A tryptophan sits among the leucines, valines and isoleucines of a helical face of the flagellar protein FliT, from Escherichia coli O9:H4. This protein was the target for a 122-residue nanobody.

Target sequence: MNNAPHLYFAWQQLVEKSQLMLRLATEEQWDELIASEMAYVNAVQEIAHLTEEVAPSTTMQEQLRPMLRLILDNESKVKQLLQIRMDELAKLVGQSSVQKSVLSAYGDQGGFVLAPQDNLF

Starting nanobody: QVQLQESGGGLVQPGGSLRLSCAASGFDASRSEMSWVRQAPGEGREWVSSIIISSALKYYADSVKGRFTIARDNVKNTLYLLMDSLKSDDTAVYYCAKGDILQVGNLDFDYWGQGTQVTVSS

The predicted pose of the binder on its target:
């Protein structure tokens, strides 16, 4: 089955969602950023589903590389902004160990963990 | 600066299992394409498996699909290859490889480990 048009669209959706998350982080709309994470995870899962049986062709991968680069750049910027926010909250709410533990889990794990954690055992 | 160090190879009987590890340093493996490549005696290199930006995006050569599992531990910055139902055809030196761009199913990688020998014999 030829999934090339669907795969390209799925990658475009992932780009758009990464751009949305960067905008939300930049504008300090943290509640909206958290709410958008599931849509981002679902976009990754759609790509995984479309490529489960057959990996993307060499030609398709050439088309996808600019999108992957942009997604990685956006994720890095969101991670950096989240880390800055987590550090600010730690100074302001350093008395609440439960809140700090939750915020640190996001920051210490790279902040923006978008895929299921591998279960090695 | 970028370093990849494989381990976990050895001698195993047909039908057996092994877990290969690749300790990565000098970069964040979770943001890179990481791959396993093997080279049997007297043969060219063969792509085995890749994992890209997300643990949900895993790809396998047809020859190992259903038997091998690629995995990543982001805390340890370590890539794994879990090999089950091993066959004599799986005998090879296994390399960990890193690229900065999408290279699923090919061998154009910037960095390679030293390799670890896997031998499947009765």

Every structure here was predicted, and every verdict on binding was computed from those models rather than measured. Each variant made one or two swaps in the template, meaning the best nanobody up to that point. Residues are numbered sequentially along each chain, not by an antibody scheme.

## Variant 1: a lysine in CDR2

Lys58His sent computed binding sharply down. The binder's lysine had formed a salt bridge with target Asp118, and with histidine the nanobody could not be placed reliably. Histidine is shorter and mostly uncharged, so it probably could not sustain that pairing.

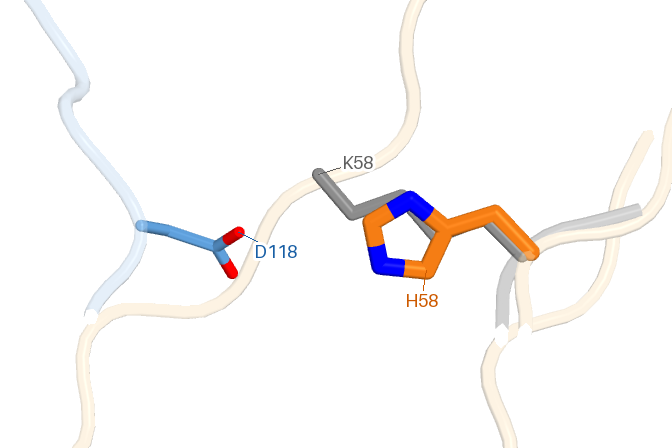
Lys58His laid onto the template's pose near target Asp118, with the old side chain gray, the new one orange and the target blue. Each close-up shows one of several predicted models, with close polar atoms joined by dashes; the text goes by what most predictions agree on, which may be fewer bonds.

## Variant 2: neighbours in CDR3

With Ile101Leu and Leu102Phe together, predicted affinity was higher. Ile101 had rested against target Arg65 and Arg69; Leu101 lay against Leu68, Arg69 and Leu72, with a backbone hydrogen bond to Arg65. Phe102 kept its predecessor's contacts with target Gln61, Leu64 and Leu68 and added packing against Trp11 and Arg65. Fuller coverage of this hydrophobic patch may explain the gain, though neither swap was tested alone. This variant became the template.

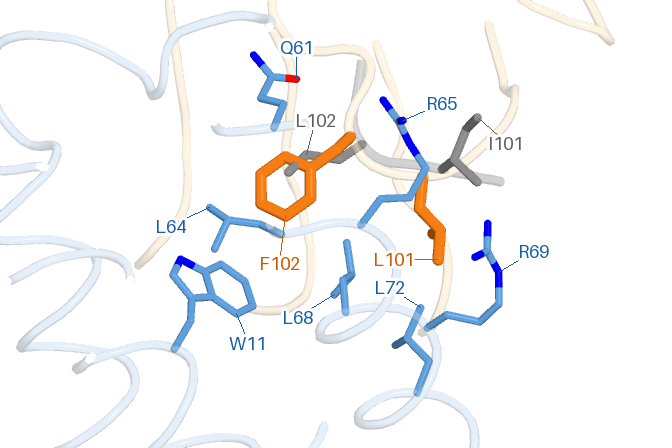
Ile101Leu and Leu102Phe with target Trp11, Gln61, Leu64, Arg65, Leu68, Arg69 and Leu72.

## Variant 3: a leucine isomer

Leu57Ile, in CDR2, left predicted affinity about the same. Isoleucine still met target Trp11, Val44 and Ile47, although the contact with Ala48 disappeared, as did the hydrogen bond from binder Tyr59 to target Thr51. This nonpolar surface seemed to accept either shape. The template kept leucine.

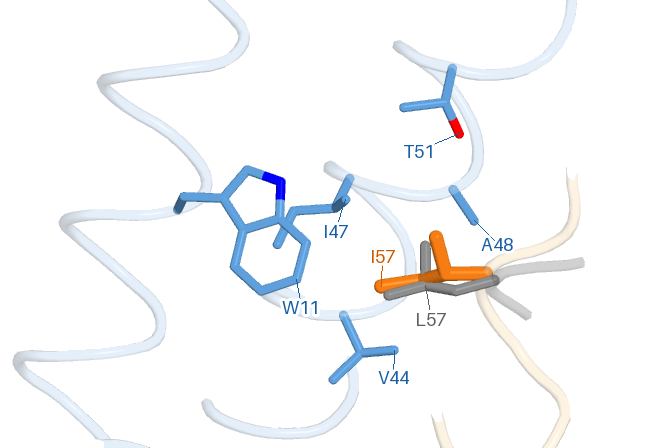
Leu57Ile beside target Trp11, Val44, Ile47, Ala48 and Thr51.

## Variant 4: positions 31 and 52

Pairing Arg31Gln in CDR1 with Ile52Trp in CDR2 made predicted affinity far lower. Arg31 had touched target Ser76, close to the like charge of Lys79, while Ile52 had leaned on target Leu68. The variant gave no dependable model. Removing a repulsion should help in principle, so the bulky tryptophan was a plausible but unproven cause.

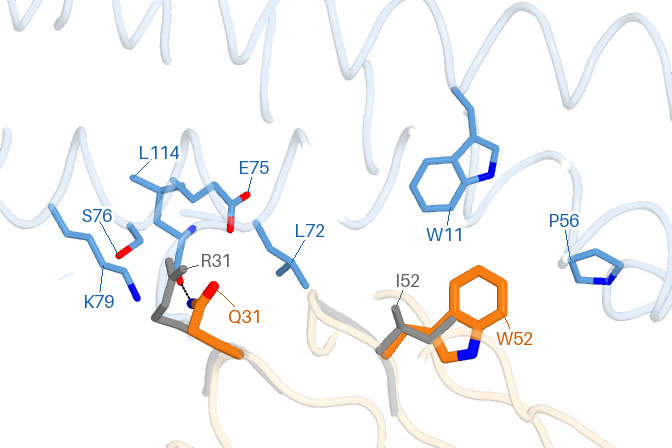
Arg31Gln and Ile52Trp with target residues including Trp11, Leu72, Ser76 and Lys79.

## Variant 5: positions 51 and 102

Ile51Leu in CDR2 came with Phe102Val in CDR3, and computed binding dropped steeply. Ile51 had only grazed target Asp118, whereas Phe102 had spanned the patch around target Trp11, Leu64 and Leu68. No trustworthy complex emerged. Valine may have been too short for that patch, though the swap at 51 could also have disturbed CDR2.

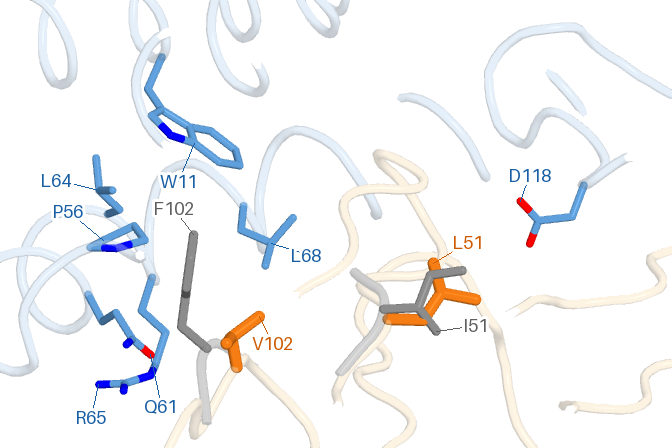
Ile51Leu and Phe102Val on the template's pose, with target Trp11, Leu64, Leu68 and Asp118.

## Variant 6: positions 54 and 102

After Ser54Asp in CDR2 and Phe102Ser in CDR3, predicted affinity was much lower. Ser54 had sat against target Pro116, and the nanobody's position now became uncertain. Serine at 102 offered little to replace the ring's hydrophobic packing, but any cost of that could not be separated from the new charge at 54.

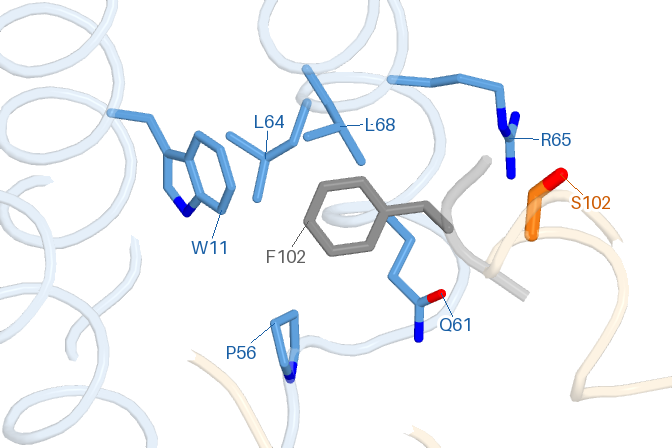
Phe102Ser on the template's pose, among target Trp11, Pro56, Gln61, Leu64, Arg65 and Leu68.

## Variant 7: positions 55 and 103

Ser55Arg in CDR2 and Gln103Tyr in CDR3 brought computed binding far down. Ser55 had brushed target Pro116 and Asp118, and Gln103 had brushed target Gln61 and Arg65. Such faint contacts did not explain why the variant lacked a credible fit. Placing an arginine near an aspartate was evidently no guarantee of a gain.

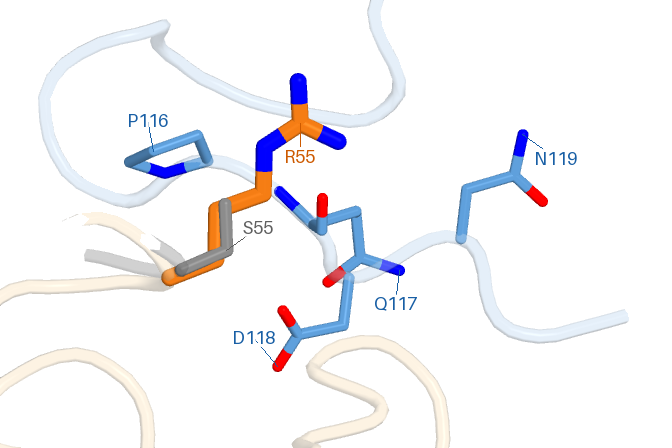
Ser55Arg on the template's pose, near target Pro116, Gln117, Asp118 and Asn119.

## Variant 8: a serine in CDR2

Ser54Gly alone gave higher predicted affinity. Serine's contact with target Pro116 vanished, glycine found no steady partner, and binder Leu57 lost touch with target Val44, so the contacts did not account for the gain. Glycine permits backbone angles that other residues disfavor and may have relaxed the CDR2 turn. The swap joined the template.

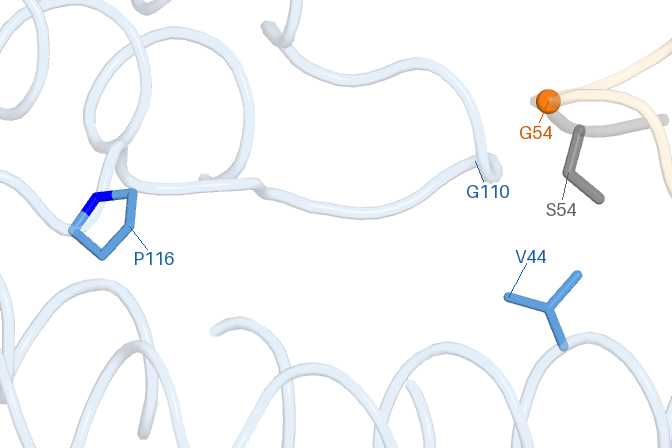
Ser54Gly with target Val44, Gly110 and Pro116.

## Variant 9: positions 54 and 57

When Gly54Lys was combined with Leu57Ile, computed binding went down a long way. The lysine only skimmed target Phe112 and Val113, and Ile57 retained leucine's contacts with target Trp11, Ile47 and Ala48. However, the nanobody shifted, and its Tyr59 lost the hydrogen bond to target Thr51. Leu57Ile had been neutral in an earlier template, which suggested, without proving, that the long, charged lysine suited the turn poorly.

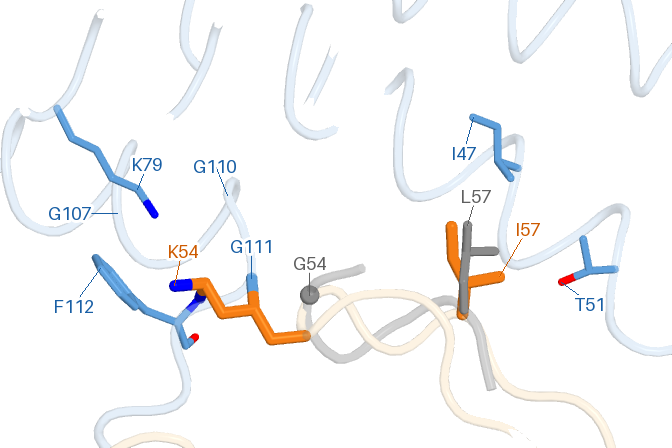
Gly54Lys and Leu57Ile with target residues including Ile47, Thr51 and Phe112.

## Variant 10: further along CDR3

Gln103Asp plus Val104His left predicted affinity far lower. Gln103 had been peripheral, but Val104 had both packed against target Gln61 and hydrogen-bonded to it through the backbone. The variant had no well-defined placement, perhaps because the swaps altered the loop shape that presented this backbone.

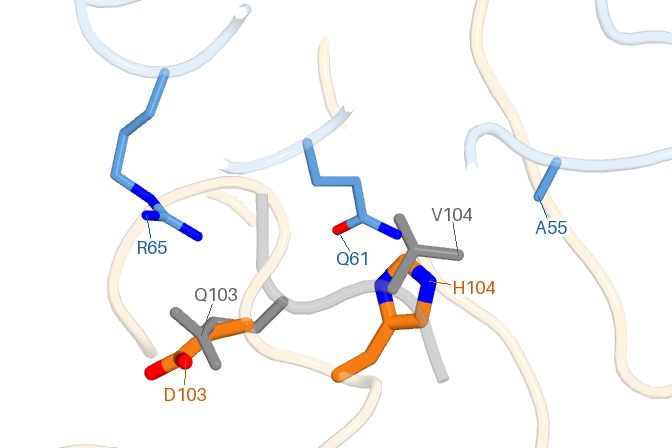
Gln103Asp and Val104His on the template's pose, with target Ala55, Gln61 and Arg65.

## Variant 11: a charge at 57

The single swap Leu57Asp drove computed binding sharply down. Leucine had nestled among target Trp11, Ile47 and Ala48, and aspartate yielded no convincing complex. Burying a carboxylate without a partner is costly, which would explain why this position tolerated isoleucine but not an acid of similar size.

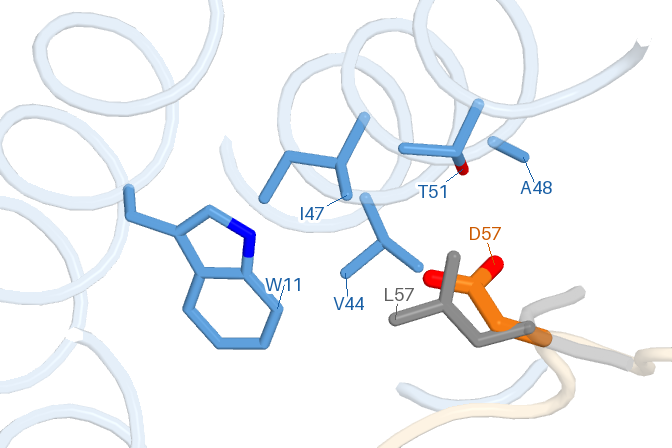
Leu57Asp on the template's pose, beside target Trp11, Val44, Ile47, Ala48 and Thr51.

## Variant 12: an amide at 102

With Phe102Gln alone, predicted affinity was much lower. The ring had contacted target Trp11, Gln61, Leu64, Arg65 and Leu68, and without it the model did not settle on a binding mode. Leucine had also occupied this patch in the starting design, so the likely requirement was hydrophobic bulk, which a polar amide does not supply.

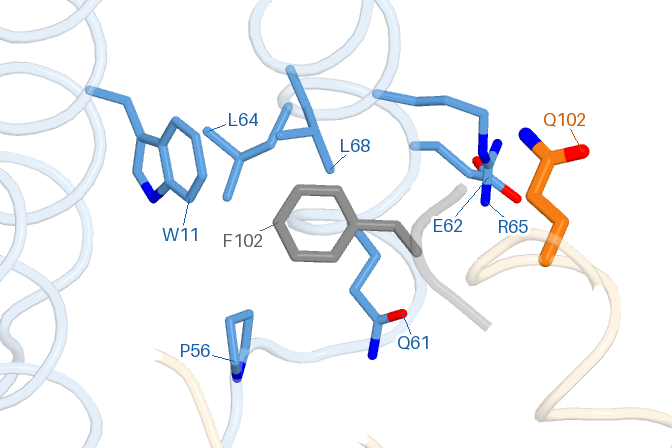
Phe102Gln on the template's pose, with target Trp11, Gln61, Leu64, Arg65 and Leu68.

## Variant 13: positions 56 and 101

Ala56Leu in CDR2 and Leu101Tyr in CDR3 sent computed binding sharply up. Alanine had scarcely reached the target, whereas Leu56 packed against its Val41, Val44, Gln45 and Pro116. Tyr101 kept the contacts with target Leu68, Arg69 and Leu72 and the backbone hydrogen bond to Arg65, and now also lay against that arginine. Leucine plausibly filled unused nonpolar space while the flat ring suited the long arginine side chains, but their shares were not separated.

Elsewhere, binder Asp28 gained a salt bridge and Ser30 a hydrogen bond, both to target Lys79, and binder Ile53 traded target Leu72 for Trp11. Binder Lys65 lost its hydrogen bond to the backbone of target Glu53, and Phe102 stopped packing against target Arg65. Both swaps were carried into the template.

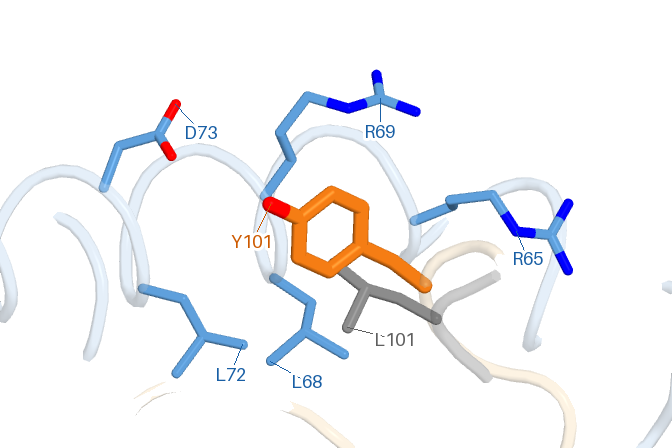
Leu101Tyr with target Arg65, Leu68, Arg69, Leu72 and Asp73.

## Variant 14: positions 33 and 53

Glu33Asp in CDR1, together with Ile53Leu in CDR2, made predicted affinity far lower. Glu33 had lightly touched target Leu68 and Leu72, while Ile53 had fitted against target Trp11, Val44 and Leu68. No reliable arrangement remained. Both swaps preserved chemical character, so length or branching probably mattered at one position or both.

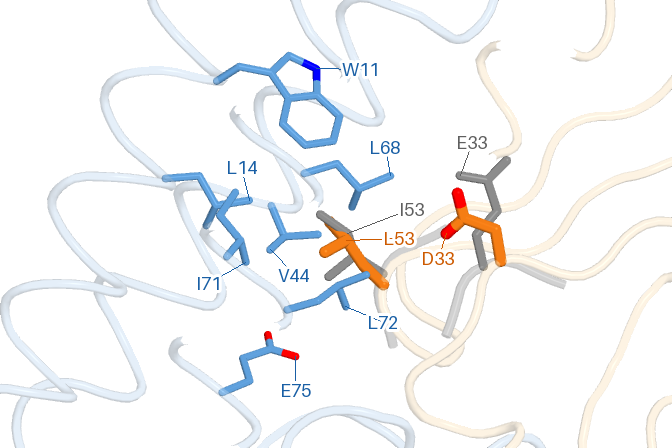
Glu33Asp and Ile53Leu with target residues including Trp11, Val44, Leu68 and Leu72.

## Variant 15: two tryptophans

With Ile52Trp in CDR2 and Asp100Trp in CDR3, computed binding fell heavily. Ile52 had contacted target Leu68, and Asp100 had formed a salt bridge with target Arg69. The variant could not be positioned with any certainty. Crowding, loss of the charge pair or both could have been responsible.

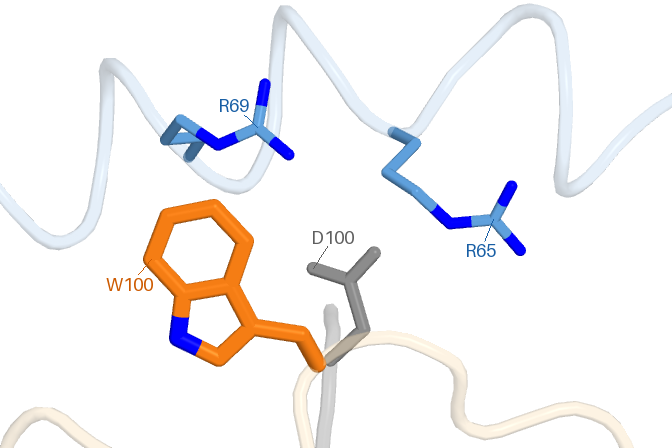
Asp100Trp on the template's pose, near target Arg65 and Arg69.

## Variant 16: a tyrosine in CDR2

Tyr59Met resulted in much lower predicted affinity. Tyrosine had hydrogen-bonded to target Thr51 and rested on Thr51, Ala55 and Pro56, where a helix gives way to a loop. Flexible methionine has neither the ring nor the hydroxyl, a likely reason that no secure fit was found.

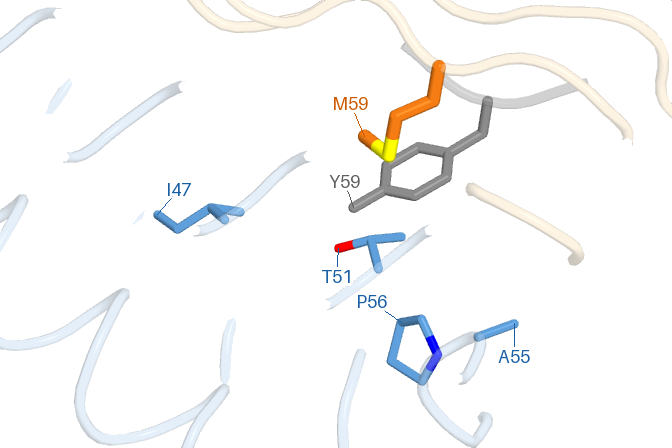
Tyr59Met beside target Ile47, Thr51, Ala55 and Pro56.

## Variant 17: positions 28 and 57

Asp28Asn in CDR1 and Leu57Val in CDR2 took computed binding far down. Neutral Asn28 lost the salt bridge to target Lys79, and binder Ser30 lost its hydrogen bond there too. Val57 touched target Ile47 and Thr51 but no longer reached Trp11 or Ala48. Binder Ile52 and Ile53 also lost helical contacts, and new packing against the target's tail apparently did not compensate. Either swap could have contributed.

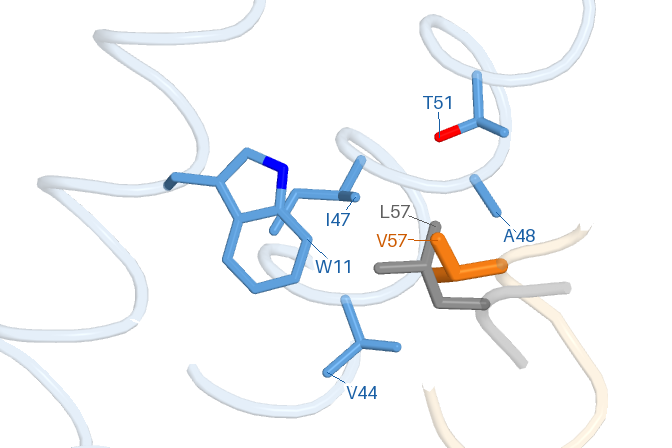
Leu57Val with target Trp11, Val44, Ile47, Ala48 and Thr51.

## Variant 18: two tyrosines

Following Tyr59Phe and Tyr101Leu, predicted affinity was far lower. Phe59 kept the ring's packing but could not hydrogen-bond to target Thr51. Leu101 gave up packing against target Arg65, although binder Phe102 regained it, and binder Ser30 lost its bond to target Lys79. The Thr51 bond had disappeared without penalty in variant 3, so its loss alone might not explain this drop.

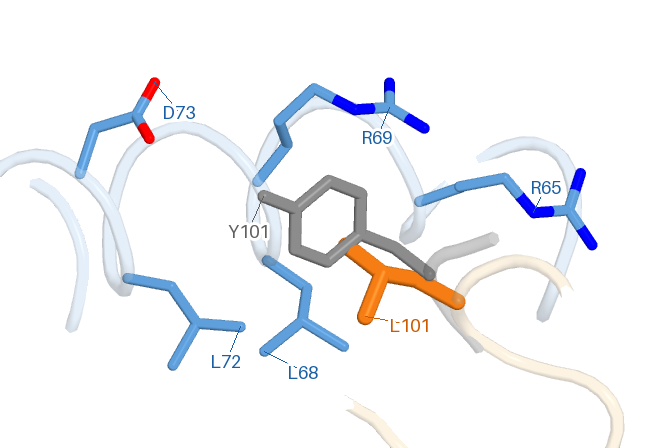
Tyr101Leu with target Arg65, Leu68, Arg69, Leu72 and Asp73.

## What the predictions favor

The best design was variant 13, whose predicted affinity was far higher than that of the starting nanobody. It differed from the start by Ser54Gly, Ala56Leu, Ile101Tyr and Leu102Phe, and its interface was modelled with confidence.

Final nanobody: QVQLQESGGGLVQPGGSLRLSCAASGFDASRSEMSWVRQAPGEGREWVSSIIIGSLLKYYADSVKGRFTIARDNVKNTLYLLMDSLKSDDTAVYYCAKGDYFQVGNLDFDYWGQGTQVTVSS

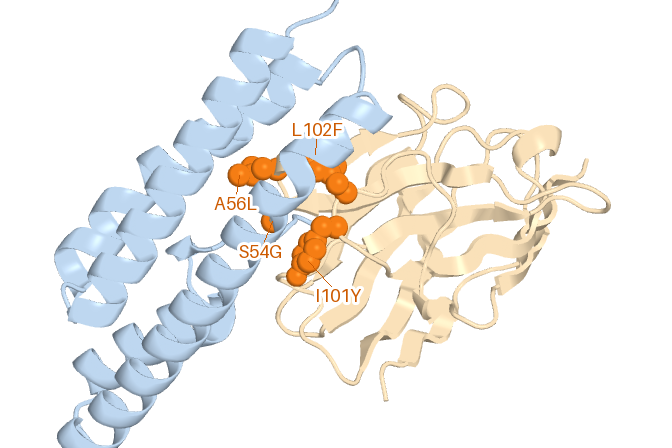
The whole final complex, with the target pale blue, the binder pale orange and the side chains that differ from the start as orange spheres.

The predictions favor a binder that covers the hydrophobic face around target Trp11 and Leu68 with CDR2 and CDR3. Single swaps gave the clearest evidence: the binder does best with a large hydrophobic residue such as phenylalanine at 102, leucine or isoleucine at 57, tyrosine at 59, glycine at 54, and lysine at 58 opposite target Asp118. Binder Leu56 and Tyr101 are favored as a pair, extending the packing toward target Val41 and Arg65.

Paired swaps gave weaker support for keeping the binder's isoleucines at 52 and 53, its Val104 against target Gln61, and its aspartates at 28 and 100 opposite target Lys79 and Arg69.

The predictions argue against polar or charged side chains at binder positions 57 and 102, and against giving up the salt bridges around the hydrophobic core. More tentatively, they disfavor small residues at 102, tryptophan at 52, and charged residues at 54 or 55 in the binder's CDR2 turn.